Researcher: The target is a PilZ domain-containing protein from Clostridia: MFFNSKKTKAKKENEARLKRINNFEVRYVTTRDPNQYGESIIGKGCVINILNNQFIIQSDSNVIFTHSIESLQCSELMSQNGIILSYTDDKTGEYVEVIAYYKYHRK

The starting nanobody, numbered sequentially rather than by an antibody scheme, is: QLQLVESGGGLVQAGGSLRLSCTASGSANAMGWFRQGPGKEREFVAYIRIIVDSTYYADSVKGRFTISRDNAKNTLYLQMNSLKSEDTAVYYCAARSFALGPTLVWGKGTRVTVSS

Backbone model:
């Protein structure tokens, strides 16, 4: 009896991607609704911390975003200057999307 | 620490109207209303995303209920029109912040009874 290896592999790859950006400095964090134009800033001058299986973005002691790394989806921006973080709220069905822009551009 | 207090529930005649309020004691990125009727599971009613100003409604209340917010008072409203007996429930305010993660914070609820 075998587990669905596609889901397990995708989940592990997603978690590895999140772990690779641990301790990255973030210039700003935004949120958007795909049905509306534009992004709204929700934090500036942040750092990414992974602690106790939680992916945390914070500015000093002020927490901007928190989510379990096990269920947080991510995709790097095409420009590679940031990462899209997303999940679907199981109570409302809402697709939640937050974008973290790295302080330093990767070459 | 995010806390929610509902008010405005009561007894109302079918076809009537009622306005619920929910005051938050902290920052939220989304707020909404759920309800639980007798012998039923808690169900989604309406939801508003605060920063991007988007609203969502359950099919059963579309066109009859309107969700809105007063940002200055940090207060969420649910205007309920054309009430039906099926709308009888305890109505719960719920909220989420990006800082606290996806877990909803709940109020204590306010009872709405629609008499036929």
């Amino acid at each position: 009896m075998f587990f669905n290896s596609k889901k397990t592999k995708a989940k592990k790859e997603n978690e590895a991607r999140l772990k690779r950006i641990n301790n990255f400095e973030v210039r700003y964090v935004t949120t958007r609704d795909p049905n509306q134009y534009g992004e709204s800033i929700i934090g500036k001058g942040c750092v990414i911390n992974i602690l106790n299986n939680q992916f945390i973005i914070q500015s000093d002691s002020n927490v901007i975003f928190t989510h379990s790394i096990e269920s947080l989806q991510c995709s790097e921006l095409m420009s590679q200057n940031g990462i899209i973080l997303s999940y679907t709220d199981d109570k409302t069905g809402e697709y939640v999307e937050v974008i973290a822009y790295y302080k330093y551009h990767r070459k | 620490q995010l806390q929610l207090v509902e008010s405005g529930g009561g007894l109302v005649q079918a076809g009537g109207s009622l306005r619920l309020s929910c005051t938050a004691s902290g920052s939220a990125n989304a707020m909404g209303w759920f309800r639980q009727g007798p012998g039923k599971e808690r169900e989604f009613v309406a939801y508003i995303r605060i920063i991007v100003d988007s609203t969502y409604y359950a099919d059963s209340v579309k066109g009859r209920f309107t969700i809105s917010r007063d940002n200055a008072k940090n207060t969420l409203y649910l205007q309920m029109n054309s009430l039906k007996s099926e709308d009888t429930a305890v109505y719960y305010c719920a909220a989420r912040s990006f800082a606290l993660g996806p877990t909803l914070v709940w109020g204590k609820g306010t009872r709405v009874t629609v008499s036929s």

Modeller: All structures and outcomes here are computed predictions, with nothing measured in a lab.

Researcher: In the first round, which direction does affinity move with the binder mutations I51W+S54I?

Modeller: Downward, by prediction. Binder I51 originally grazes target T31, S40 and I42, while binder S54 hydrogen-bonds to target D33 and Q36. The variant has no reliable placement on the target. Added bulk at either position could be responsible.

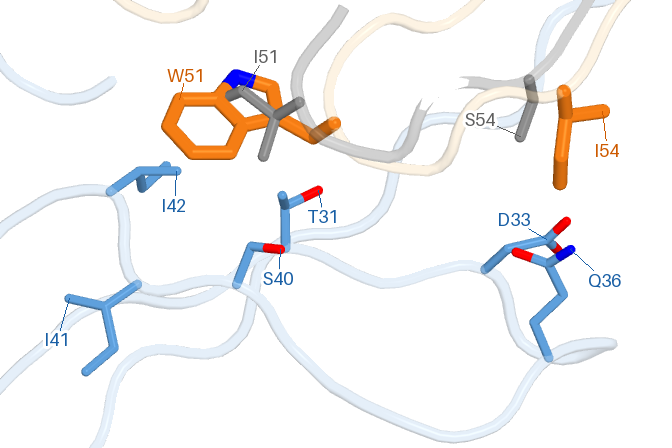
I51W+S54I near target T31, D33, Q36, S40 and I42, with old side chains gray, new ones orange and target residues blue. Only one of the repeated predictions is pictured each time, with dashes for its possible hydrogen bonds; the description keeps to bonds found in a majority of the models.

Researcher: With I51T, is binding tightened or loosened?

Modeller: Seemingly neither, as modelled, so the starting design remains the running best. Isoleucine's faint contacts give way to a backbone hydrogen bond with target S40. Its hydrophobic side chain apparently contributes little here.

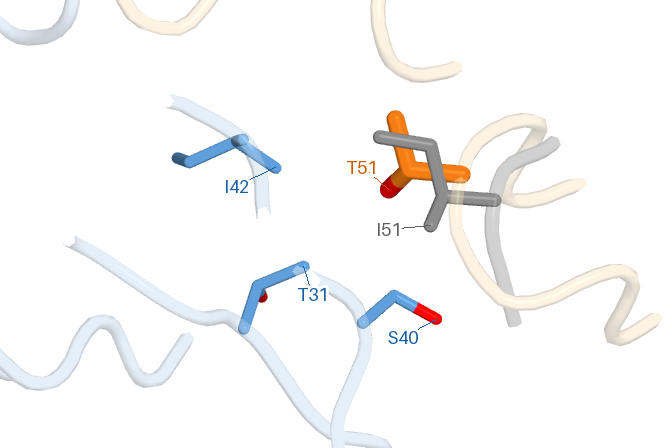
I51T beside target T31, S40 and I42.

Researcher: Is D53E+G101R an improvement or a regression over the running best?

Modeller: A predicted regression. Binder D53 only brushes target Q36, as binder G101 does target T66, and the variant lacks a dependable pose. One mutation lengthens an acid and the other replaces flexible glycine with a large cation, but such light contacts don't explain the loss.

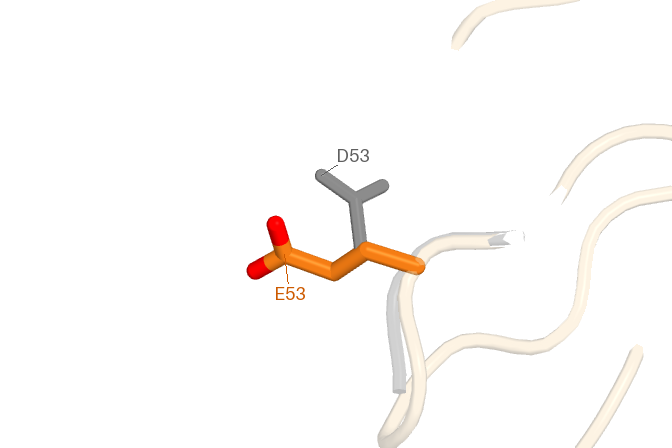
D53E laid onto the earlier design's pose, with no target residue close enough to draw.

Researcher: Say whether F98R+G101R hurts or helps binding.

Modeller: It hurts, in the prediction. Binder F98 nestles against target T31, I42, F65 and V98, with a main-chain hydrogen bond to target T66. No convincing complex emerges for the variant. Charged arginine probably suits that largely hydrophobic patch poorly, though G101R may also contribute.

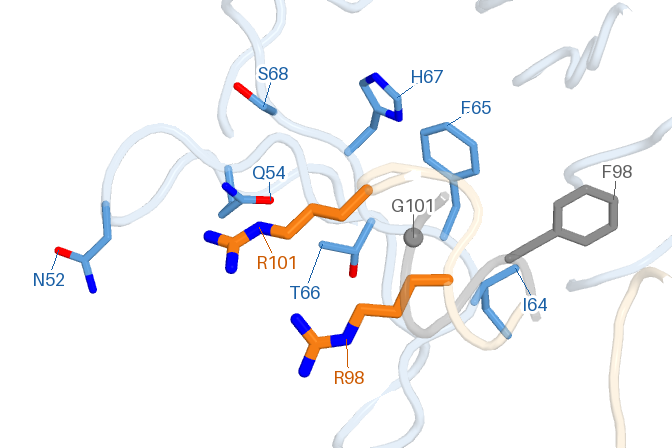
F98R+G101R laid onto the earlier design's pose, near target I64, F65, T66 and H67.

Researcher: Should G101Y be considered a gain-of-binding variant?

Modeller: No, it is predicted to lose binding. Glycine only skims target T66, yet with tyrosine the binder's placement becomes uncertain. The loop may need glycine's small size, or backbone angles that other residues adopt less easily.

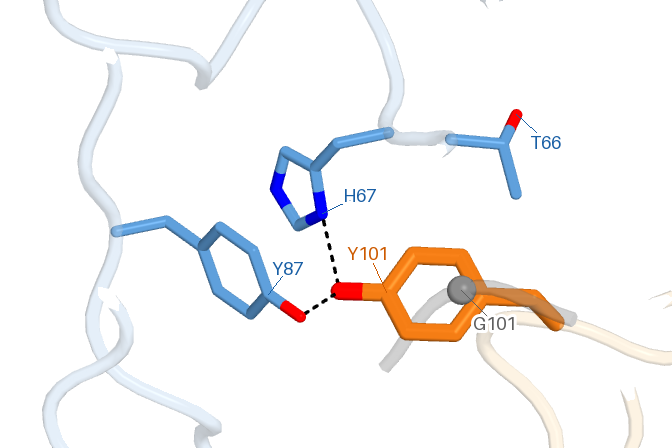
G101Y beside target T66, H67 and Y87.

Researcher: Is A99G an upgrade?

Modeller: No, a predicted downgrade. Binder A99 rests against target V63 and makes a backbone hydrogen bond to target T66, whereas the variant has no trustworthy pose. Removing the methyl group plausibly costs packing and makes the loop floppier.

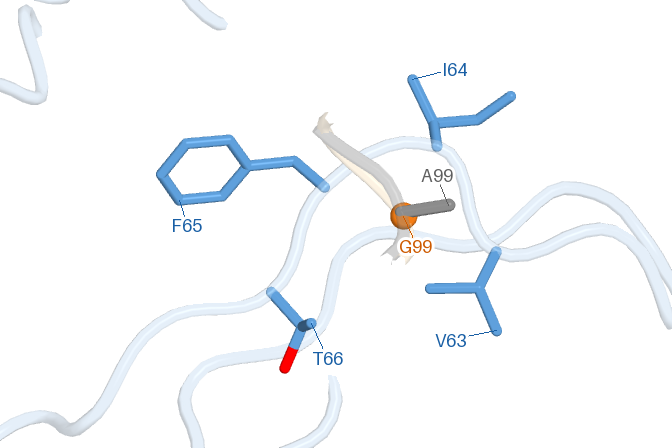
A99G beside target V63, I64, F65 and T66.

Researcher: Which direction does affinity move with A99Y?

Modeller: Downward, as computed, again without a reliable pose. Tyrosine may be too large for the space by target V63 and T66. Together with A99G, this suggests a snug site sized for a methyl group.

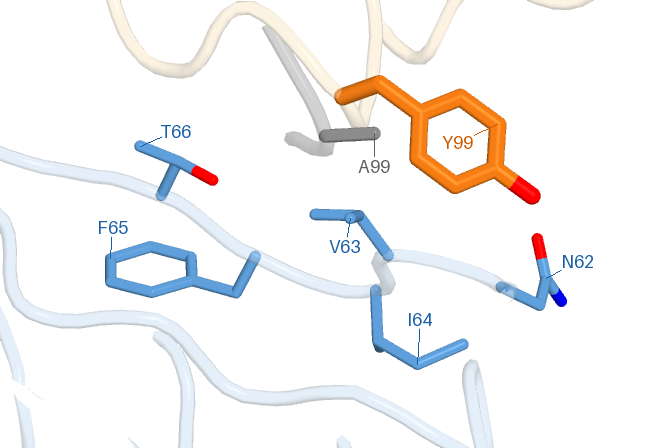
A99Y laid onto the earlier design's pose, near target N62 through T66.

Researcher: With R96K+G101Q, is binding tightened or loosened?

Modeller: Loosened, by the look of the prediction. Binder R96 forms a salt bridge with target E94, and the variant's contacts are too uncertain to read. Lysine keeps the charge but lacks arginine's broad hydrogen-bonding group. However, losing binder G101 could explain the result by itself.

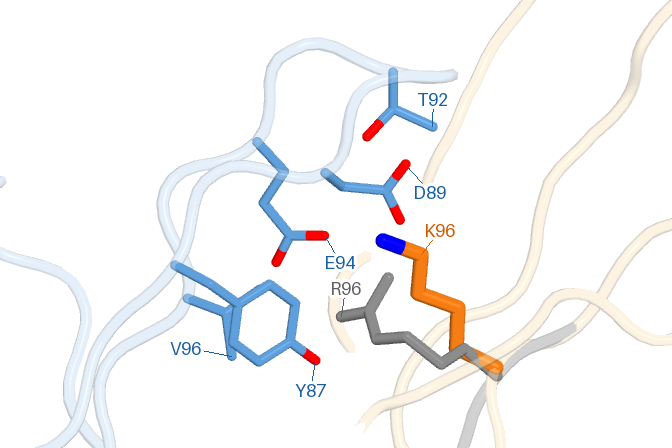
R96K laid onto the earlier design's pose, near target Y87, D89, T92, E94 and V96.

Researcher: Is Y47H+I51H an improvement or a regression?

Modeller: A regression in predicted binding. Binder Y47 lies against target T92 and E94, while binder I51 makes only glancing contacts. The variant cannot be placed with confidence. The smaller ring at 47 may give up useful packing, but the two effects can't be separated.

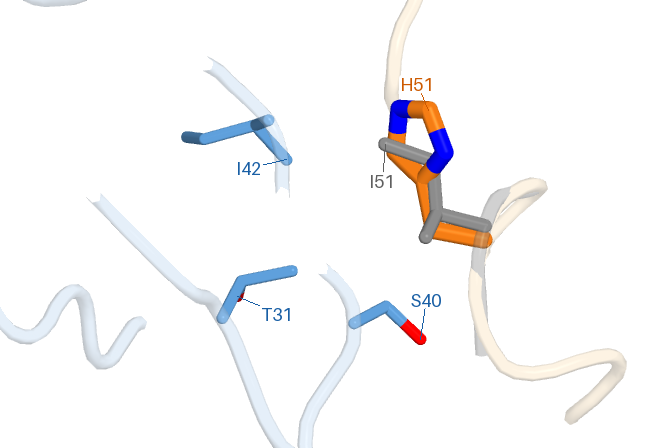
I51H laid onto the earlier design's pose, near target T31, S40 and I42.

Researcher: Does A30H+S54H hurt or help?

Modeller: It is predicted to hurt. Binder A30 has no consistent contact with the target, whereas binder S54 hydrogen-bonds to target D33 and Q36. The variant has no clear pose. Crowding at 54 would fit both this and the first round, though neither isolates it.

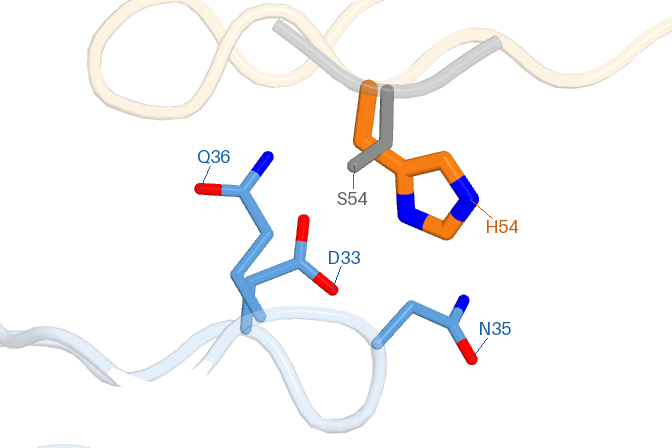
S54H beside target D33, N35 and Q36.

Researcher: Should V52F+F98Y be considered a gain-of-binding variant?

Modeller: Yes, the predicted gain is large, and it becomes the running best. Binder V52 touches target R32 and has a backbone hydrogen bond to target Q36. Phenylalanine instead spreads across target T31, R32, D33, Q36 and S40. Binder Y98 keeps the old ring's contacts and the main-chain bond, and also reaches target V96.

Elsewhere, binder Y56 gains a hydrogen bond to target N35, binder R96 meets target D89, and binder A99 pairs its backbone with that of target I64. Binder F44 leaves target T92, and binder S54 loses its bond to target Q36. Broader aromatic packing probably seats the binder better, but neither mutation can be credited alone.

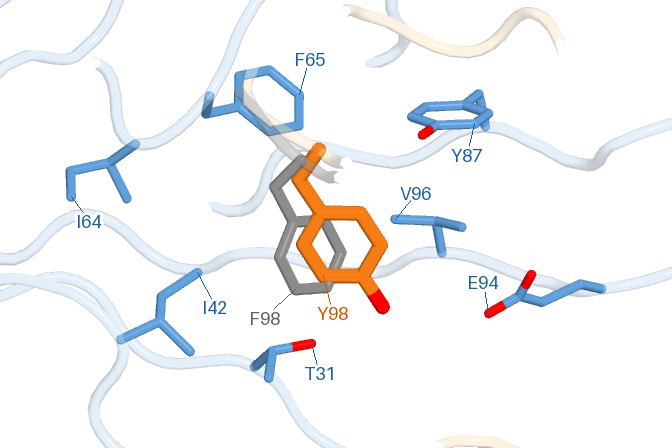
F98Y among target T31, I42, F65, Y87 and V96.

Researcher: Is S54D, added to that design, an upgrade?

Modeller: No, a steep predicted downgrade. Serine hydrogen-bonds to target D33, whereas aspartate puts a negative charge beside that same acid. Binder Y56 loses its bond to target D33 too, and binder R49 loses its salt bridge to target E94 and its bond to the backbone of target Y95. Repulsion seems to unsettle the surrounding polar network.

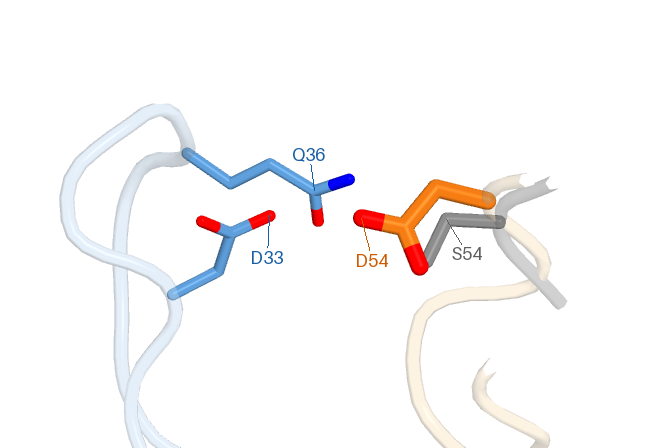
S54D beside target D33 and Q36.

Researcher: Which direction does affinity move with S54A?

Modeller: Upward, by prediction, so S54A joins V52F+F98Y in the running best. Alanine gives up the hydrogen bond to target D33 and leans on target Q36, while binder I51 settles against target S40. That hydrogen bond appears dispensable, perhaps because it barely repays the cost of stripping water from serine. A preference for a small, uncharged side chain fits every variant at 54.

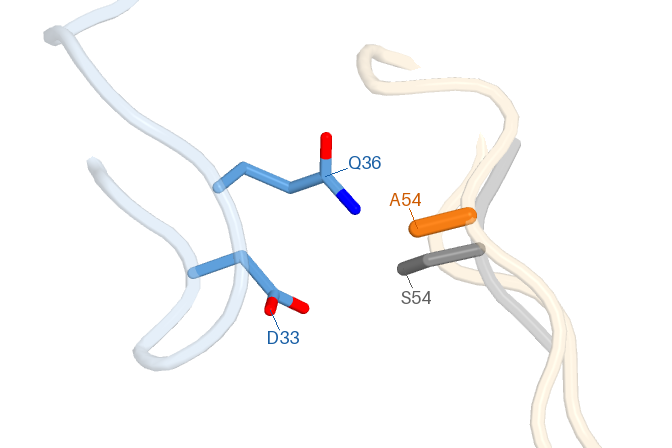
S54A beside target D33 and Q36.

Researcher: With R49K+G101H, is binding tightened or loosened?

Modeller: Greatly loosened, as modelled. In the running best, binder R49 forms salt bridges with target D33 and E94 and hydrogen-bonds to the backbones of target R32 and Y95. Binder G101 just brushes target T66 and Y87. The variant has no credible pose. Lysine may be unable to span all of arginine's partners, but the glycine replacement again clouds the cause.

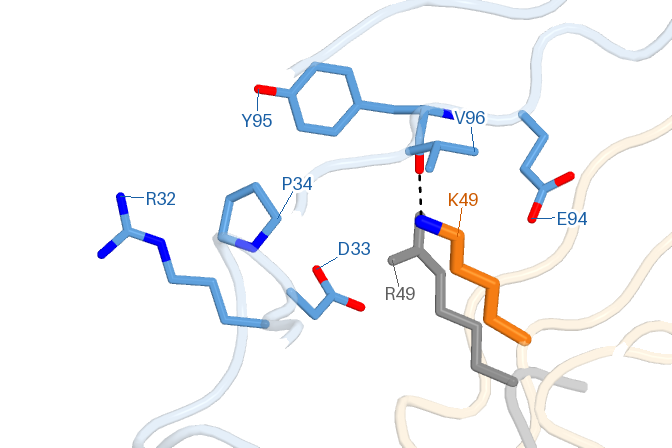
R49K near target R32, D33, E94 and Y95.

Researcher: Is R49N an improvement or a regression?

Modeller: A large predicted regression. Arginine's network shrinks to a hydrogen bond from asparagine to target E94. Binder I51 loses its packing with target S40, as does binder R96 with target V96, and a new hydrogen bond from binder Y98 to target T31 doesn't compensate. Short, neutral asparagine presumably cannot bridge the two acids.

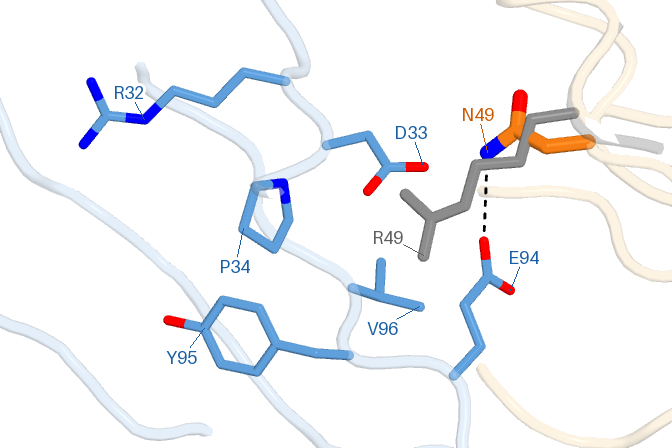
R49N near target R32, D33, E94 and Y95.

Researcher: Say whether R49P hurts or helps.

Modeller: It hurts predicted binding badly, leaving no dependable pose. Proline offers neither charge nor hydrogen-bond donors to replace arginine's contacts around target D33 and E94, and it may also distort the binder's backbone.

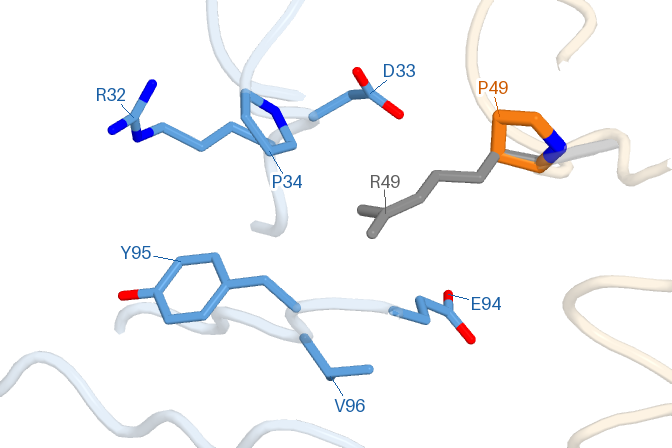
R49P laid onto the earlier design's pose, near target R32, D33, E94 and Y95.

Researcher: Which design is best overall?

Modeller: The one carrying V52F+S54A+F98Y. It is predicted to bind far better than the start, although confidence in its interface is only moderate. Its sequence is: QLQLVESGGGLVQAGGSLRLSCTASGSANAMGWFRQGPGKEREFVAYIRIIFDATYYADSVKGRFTISRDNAKNTLYLQMNSLKSEDTAVYYCAARSYALGPTLVWGKGTRVTVSS

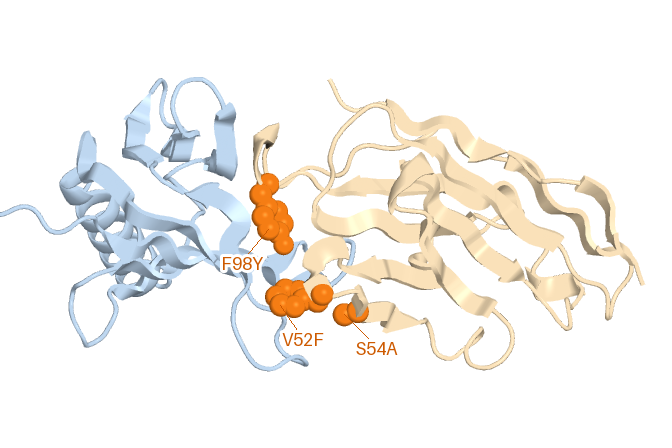
The whole final complex, with the target pale blue, the binder pale orange and the V52F+S54A+F98Y side chains as orange spheres.

Researcher: What does this target want from a binder?

Modeller: The predictions favor long, positive side chains facing its acids. Binder R49, linking target D33 and E94, has the clearest support. Binder R96 pairs with target D89 and E94, though no round isolates it. Binder Y47 and Y56 add hydrogen bonds to target E94 and D33, respectively.

They also favor the binder's aromatic pair, supported only in combination: F52 over the surface around target R32 and Q36, and Y98 on the hydrophobic patch of target I42, F65, V96 and V98. Nearby, binder A99 hydrogen-bonds through its backbone to the target strand at I64 and T66, and binder P102 rests on target H67 and Y87.

Small binder residues appear to complete the fit, with alanine at 54 and 99 and glycine at 101. The predictions argue against an acid at 54, replacing arginine at 49, shrinking or greatly enlarging 99, and adding bulk at 101. Bulk at 54 and charge at 98 also look unfavorable, on the weaker evidence of paired mutations.